Interviewer: The target is a cupin domain-containing protein from Vibrio: MNLFYEADNHPWEYLGNGLKRKVVSLTKDLMAVHLCFDKGAVGAVYDHTVQEQIGYVVKGSFEVEVDGNKQILNAGDAFMAHRHLEKGAKSLEHDSVLLDLVNPH

The starting antibody Fv, numbered sequentially along each chain, is: VH: EVQLVESGGGLVQPGGSLRLSCAASGFTIDGNEMHWVRQAPGKGLEWVASIFPQDGSTSYADSVKGRFTISADTSKNTAYLQMNSLRAEDTAVYYCARATILWHGTQPTWGIDYWGQGTLVTVSS VL: DIQMTQSPSSLSASVGDRVTITCRASQSDSYRIAWYQQKPGKAPKLLIYSASTLHSGVPSRFSGSRSGTDFTLTISSLQPEDFATYYCQQYYGGIYTFGQGTKVEIK

The predicted pose of the binder on its target:
Amino acid sequence: MNLFYEADNHPWEYLGNGLKRKVVSLTKDLMAVHLCFDKGAVGAVYDHTVQEQIGYVVKGSFEVEVDGNKQILNAGDAFMAHRHLEKGAKSLEHDSVLLDLVNPH
Amino acid sequence: EVQLVESGGGLVQPGGSLRLSCAASGFTIDGNEMHWVRQAPGKGLEWVASIFPQDGSTSYADSVKGRFTISADTSKNTAYLQMNSLRAEDTAVYYCARATILWHGTQPTWGIDYWGQGTLVTVSS
Amino acid sequence: DIQMTQSPSSLSASVGDRVTITCRASQSDSYRIAWYQQKPGKAPKLLIYSASTLHSGVPSRFSGSRSGTDFTLTISSLQPEDFATYYCQQYYGGIYTFGQGTKVEIK
Repeated sequence: MNLFYEADNHPWEYLGNGLKRKVVSLTKDLMAVHLCFDKGAVGAVYDHTVQEQIGYVVKGSFEVEVDGNKQILNAGDAFMAHRHLEKGAKSLEHDSVLLDLVNPH
Repeated sequence: EVQLVESGGGLVQPGGSLRLSCAASGFTIDGNEMHWVRQAPGKGLEWVASIFPQDGSTSYADSVKGRFTISADTSKNTAYLQMNSLRAEDTAVYYCARATILWHGTQPTWGIDYWGQGTLVTVSS
Repeated sequence: DIQMTQSPSSLSASVGDRVTITCRASQSDSYRIAWYQQKPGKAPKLLIYSASTLHSGVPSRFSGSRSGTDFTLTISSLQPEDFATYYCQQYYGGIYTFGQGTKVEIK
């Protein structure tokens, strides 16, 4: 395992529908992922998970919905979703990047 | 190609000890979770133990706590099961298995996705 | 008690039949719910994880579902290679627990 993340050494995994990801770091209880979005691409709305999540906008901008509340987030902004909350993100700019911090239960 | 090869099984008397090995190839055990799961003859699957080699954290089934020790050597890419104070009811095929990150959409979860072929342990007088 | 109560213990079916196997988790918030197939003399093989997500390379005739603490594996049209023993599995309380198994036999 590498203790350091060097982005150029990690290829994107293409998910379809304008989404791709890179795993930044993984421990037993914490995972960090870069999600890169085409303009207008939507991350799936999650339901009924025991996982907590923090999303941090690395680049670009997103319309983020958590528990029915919508807000536009720009680079440097973040959202938090406690377990069992529905959440989703829509990219407002091409190549917007979200850092997703999640417990991989 | 992912492979898990168990070794070290055999015949042992009650109260005896054995050490099982699981040599991994095609992935690094550091960053994955390694498991032992056993199956007594004609019976179902029983989870035994797990280790996350990155931090050394372990978990055990109640039936083996205090008698079995799971360990890993990341430099050899190998997991181990030290079995002490063996009993007749420990007779089983012992499978090594890997858990990795599996995805449900963008939600990650740990899941056991590869199993070795098993090694037989027989505890008998 | 942390348990996965699997039923039936065995069933007989013909090629083409729809087969349903159920498990009940003892705890309402169990997770890492998975289904495995095991043929005689072989290691188990992952079919379904996260209760309903099909593992890579598994035929689409397999599906899984969850309703509360009840979990179902369905084979929509049984094929000759599907005669095997099936196990459900949960994670709860720091441990993994398997169901007792369901043997699917040719009628």

All structures here are computed rather than measured, as is every verdict on whether a change helps binding.

Is VH G31I + G105E predicted to bind more firmly than the starting sequence?

Designer: No, far less firmly. VH G31 grazes target L26, and the VH G105 backbone hydrogen-bonds to target R21. The variant has no reliable pose. Either site may need glycine's small size or flexibility.

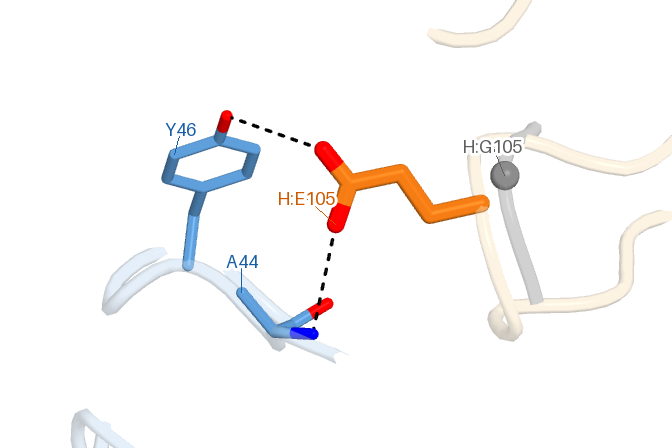
VH G105E near target A44 and Y46, with the old side chain gray, the new orange and the target blue. Dashes in these pictures mark polar contacts in a single prediction; the text follows the consensus of the predictions, so the two can differ.

Interviewer: Is VH I101L + T109V with VL T53V an upgrade?

Designer: No, a predicted downgrade. Leucine at VH 101 keeps target L26 and M31 but loses P104. Valine at VH 109 lacks threonine's hydroxyl, and the hydrogen bond to the target H105 backbone goes. Either loss could matter, while VL 53 stays clear of the target.

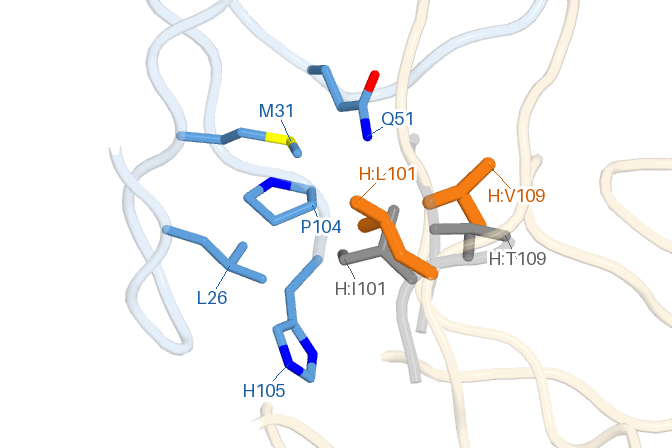
VH I101L + T109V with target L26, M31, Q51, P104 and H105.

Interviewer: Could VL Y91D + G93Y give a tighter hold?

Designer: Yes, the modelled hold is tighter, and this becomes the parent sequence. Neither position had a steady contact. Now VL D91 hydrogen-bonds to target H105, and VL Y93 lies against target R83 and hydrogen-bonds to it. The pose shifts, with VH E33 and W110 also bonding to that histidine as VH T109 and VL Y31 let go. Surrounding it with polar partners probably helps.

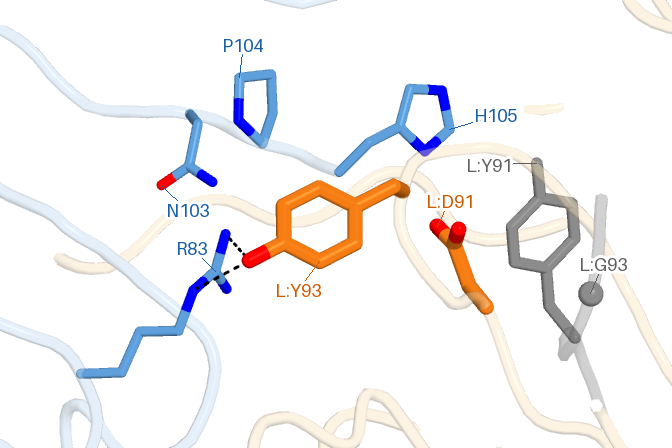
VL Y91D + G93Y with target R83, N103, P104 and H105.

Interviewer: Does VH F52T + VL S28N bind more firmly than the new parent sequence?

Designer: No, just as firmly in the prediction. The smaller threonine keeps target K28 but loses T27, and a new hydrogen bond from VH D55 to the target K28 backbone may compensate. VL 28 gives up only a glancing touch on target H84.

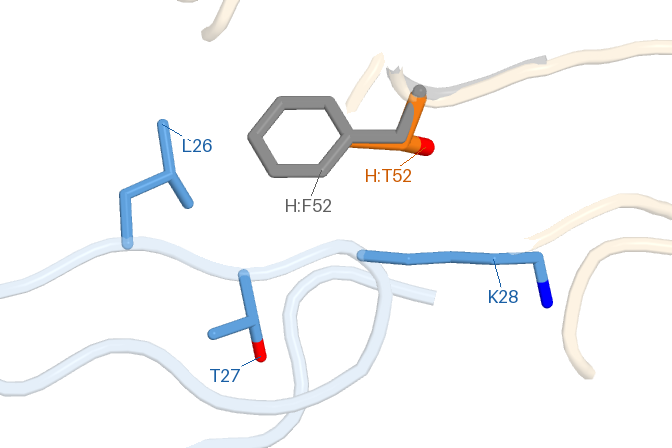
VH F52T with target L26, T27 and K28.

Interviewer: Is VL S30R + Y31W an upgrade?

Designer: More of a predicted sidegrade. The arginine keeps serine's bond to the target V50 backbone and adds one to H105, while the larger tryptophan covers target H48 and V50. But VH Q54 loses its bond to the target L26 backbone, so gains and losses may cancel.

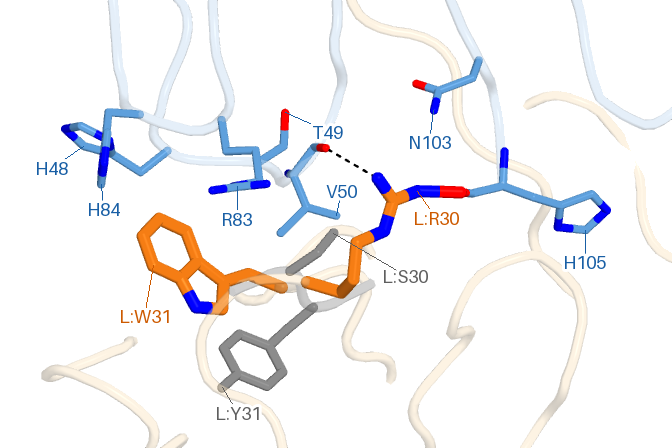
VL S30R + Y31W with target H48, T49, V50, R83, H84, N103 and H105.

Interviewer: Could VH W103F + VL R32N tighten the hold?

Designer: No, a looser hold is expected. Phenylalanine still rests on target R21 and M31, though with a smaller ring. VL R32 bonds to the backbone of target V50, N103, P104 and H105, whereas the short asparagine only brushes P104. I can't separate the two effects.

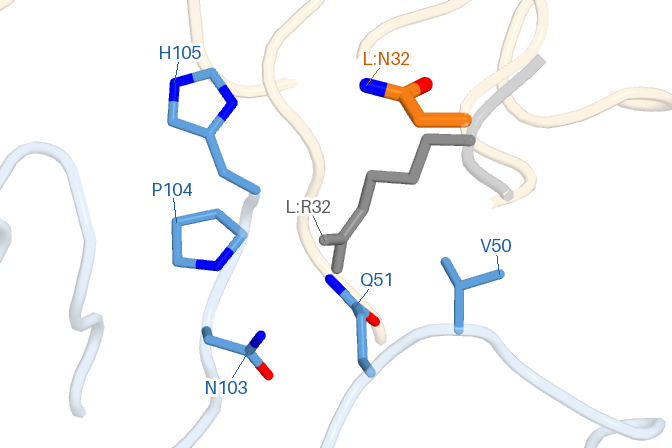
VL R32N with target V50, Q51, N103, P104 and H105.

Interviewer: Does VH D30Q + VL D29A leave the target more firmly bound?

Designer: No, computed binding is about the same. VH 30 loses a hydrogen bond to the target M1 backbone, and VL 29 skims target R83 and H84 either way. Neither acid seems essential.

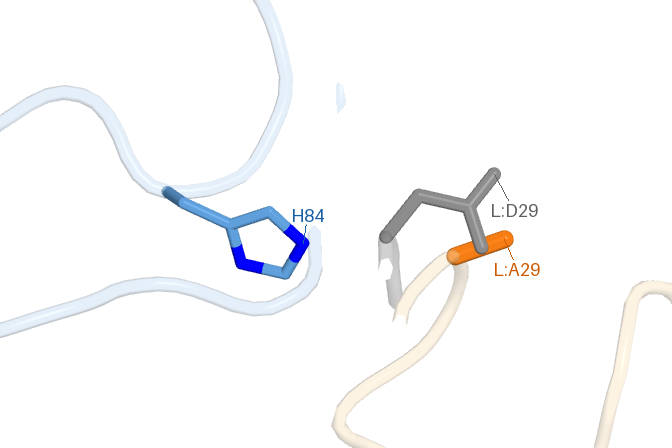
VL D29A with target H84.

Interviewer: Would VH S59T + VL Y31L be an upgrade?

Designer: A sidegrade, by prediction. Threonine preserves serine's hydroxyl and its bond to target K28. Leucine, like the tyrosine, only grazes target V50, now brushing H84 too.

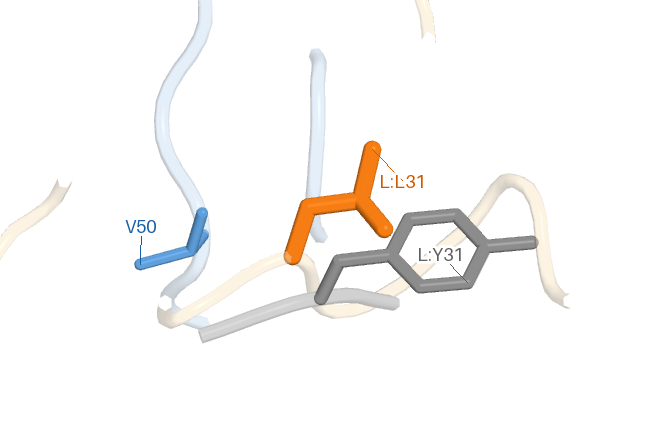
VL Y31L with target V50.

Interviewer: Could VH F52T + T106R + P108I grip more tightly?

Designer: No, the predicted grip is far looser, with no trustworthy pose. VH F52T was tolerated earlier, so I suspect the CDR-H3 changes. VH T106 sits against target L35 and VH P108 against target M31 and V102. A long, charged arginine may not fit, and removing proline may relax the loop's shape.

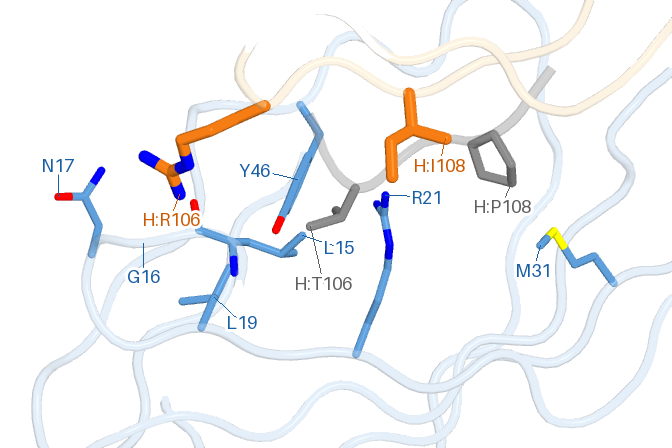
VH T106R + P108I laid onto the parent sequence's pose, with target L15, G16, N17, L19, R21, M31 and Y46.

Interviewer: Does VH T109R + VL R32Q bind more firmly?

Designer: No, about as firmly in the model. Glutamine trades the backbone bonds of VL R32 for contact with target T49. Meanwhile VH 109, which only grazed target P104, now bonds to the target H105 backbone, perhaps partly standing in. Both arginines sit near the like-charged target R83.

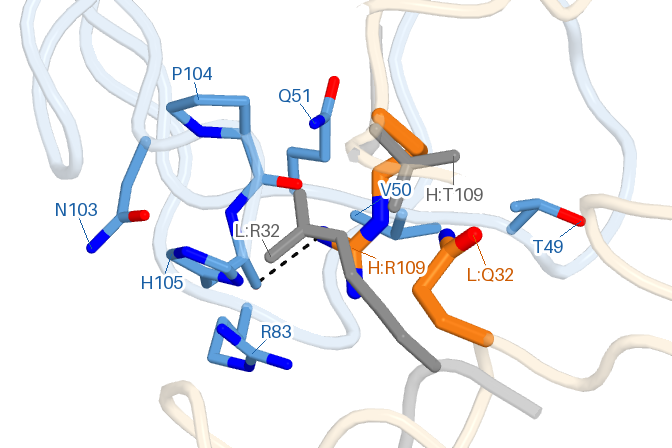
VL R32Q + VH T109R with target T49, V50, Q51, R83, N103, P104 and H105.

Interviewer: Is VH F52I + I101L an upgrade?

Designer: No, a large predicted downgrade. VH I52 keeps target T27 and K28 and adds L26, but VH L101 loses target L26 and P104, keeping M31 and gaining a backbone bond to R21. The pose shifts, and VH W110 loses its bonds to the target K28 and P104 backbones. Both variants with VH I101L lose that residue's contact with target P104, suggesting isoleucine's branching fits better, though neither isolates it.

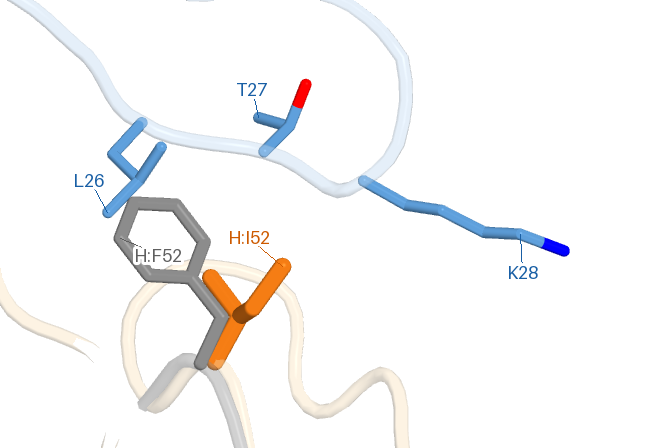
VH F52I with target L26, T27 and K28, the old binder laid onto the new pose.

Interviewer: Could VH T106P + VL Y96F give a tighter hold?

Designer: No, the computed hold stays similar. Proline contacts target Y46 instead of L35, so VH 106 accepts another compact residue. Phenylalanine meets target H105 as tyrosine did, suggesting the hydroxyl is dispensable.

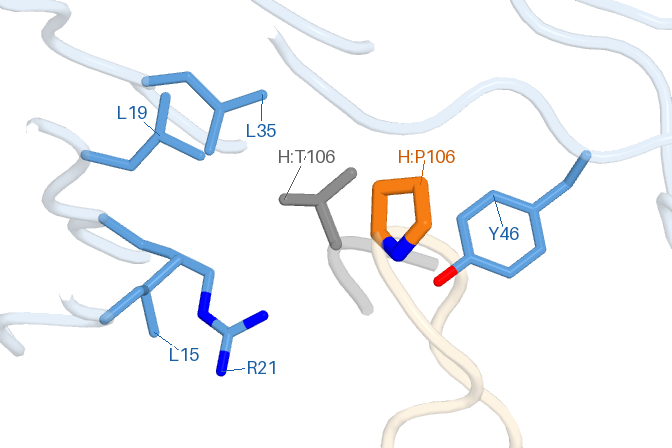
VH T106P with target L15, L19, R21, L35 and Y46.

Interviewer: Does VH S57K + VL A51I bind more firmly?

Designer: Yes, more firmly as modelled, making it the parent sequence. Serine only grazed target K28, but lysine lies against it, presumably through its hydrocarbon stretch. That target lysine also gains a salt bridge with VH E33 and hydrogen bonds with VH S50 and D55. Isoleucine reaches target H48, which alanine did not. Either change could be responsible.

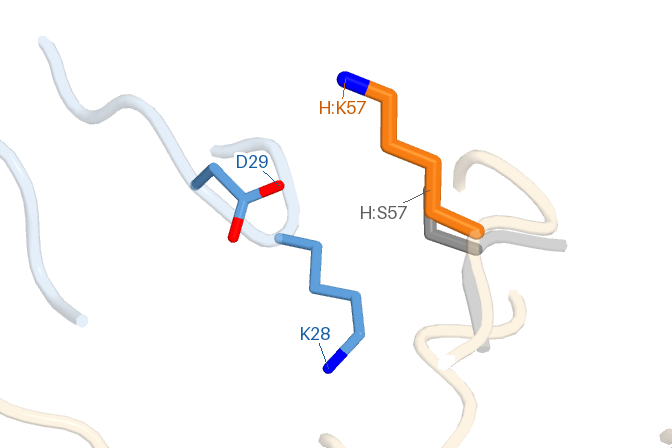
VH S57K with target K28 and D29.

Interviewer: Is VH Q107D + VL H55L an upgrade on that?

Designer: More of a sidegrade, the prediction says. Glutamine touches target Y46, T49 and Q51 and bonds to the V50 backbone. Aspartate keeps only Q51, now with a hydrogen bond, and forms a salt bridge with target K87, apparently an even trade. VL 55 makes no steady contact.

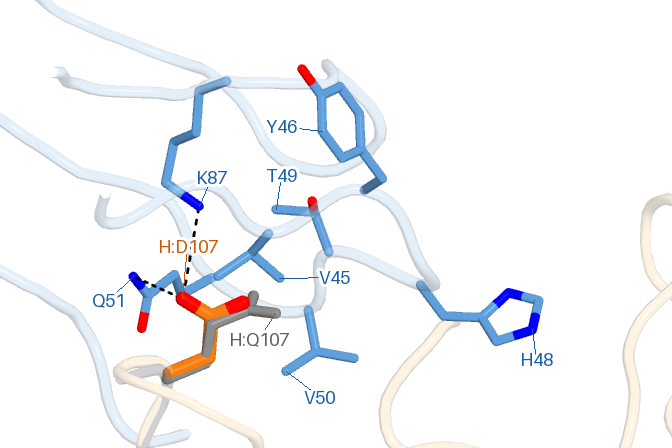
VH Q107D with target V45, Y46, H48, T49, V50, Q51 and K87.

Interviewer: Could VH Q107D with VL R32A + I95L tighten the hold?

Designer: No, it is predicted to loosen. The aspartate pairs with target K87 and bonds to Q53, but approaches the like-charged D100. Alanine drops the backbone bonds of VL R32, and VL I51 loses target H48. VL 95 stays off the target. The combination, perhaps through that repulsion, seems unfavorable.

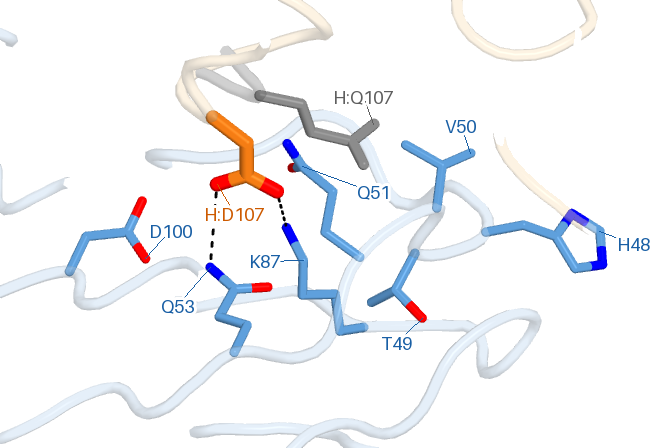
VH Q107D with target H48, T49, V50, Q51, Q53, K87 and D100.

Interviewer: Does VH N32Y + Q107D with VL R32A bind more firmly than the parent sequence?

Designer: Yes, predicted binding is firmer, and these changes are kept. The aspartate bridges to target K87 without crowding D100. Alanine again sheds arginine's bonds, along with its charge near target R83, and VL Y93 gains a bond to target E52. The previous variant shares those two changes, so the difference lies in adding VH N32Y or retaining VL I95. Neither steadily touches the target, so the contacts don't fully explain it.

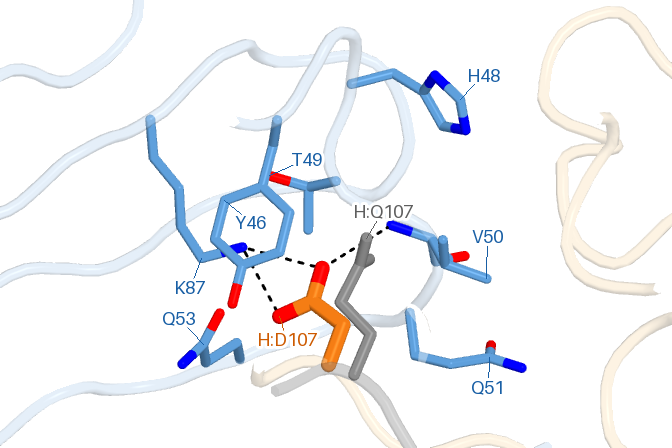
VH Q107D with target Y46, H48, T49, V50, Q51, Q53 and K87.

Interviewer: Which design is best overall?

Designer: That one, predicted to bind far better than the start. It carries VH N32Y + S57K + Q107D and VL R32A + A51I + Y91D + G93Y: VH: EVQLVESGGGLVQPGGSLRLSCAASGFTIDGYEMHWVRQAPGKGLEWVASIFPQDGKTSYADSVKGRFTISADTSKNTAYLQMNSLRAEDTAVYYCARATILWHGTDPTWGIDYWGQGTLVTVSS VL: DIQMTQSPSSLSASVGDRVTITCRASQSDSYAIAWYQQKPGKAPKLLIYSISTLHSGVPSRFSGSRSGTDFTLTISSLQPEDFATYYCQQDYYGIYTFGQGTKVEIK

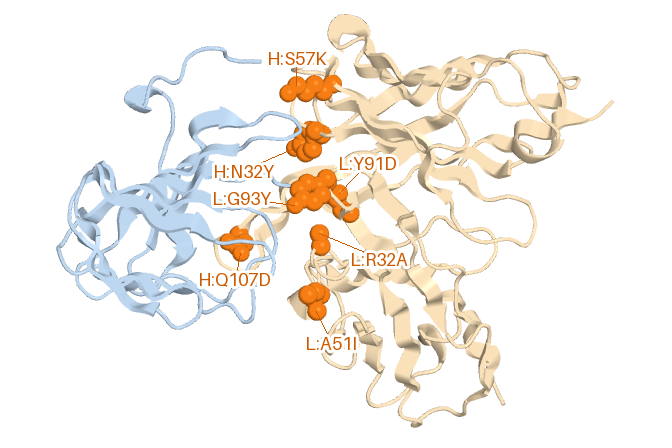
The final complex, target pale blue and binder pale orange, with side chains that differ from the start as orange spheres.

Interviewer: What does this target want from a binder?

Designer: The predictions favor a hydrophobic CDR-H3, with VH I101, W103, P108 and W110 covering target L26, M31, V33, V102 and P104. Around it, they favor acidic partners: VH E33 for target K28, VH E33 and VL D91 for target H105, and VH D107 for target K87, provided it avoids target D100. Larger side chains at VH 57, VL 51 and VL 93 reach target K28, H48 and R83, respectively.

Extra bulk at VL 30 and 31 brings no predicted gain, and VL R32 is replaceable only in some combinations. Although these changes were never isolated, the predictions argue against leucine at VH 101, arginine at VH 106, shrinking VH W103, and replacing VH G31, G105 or P108.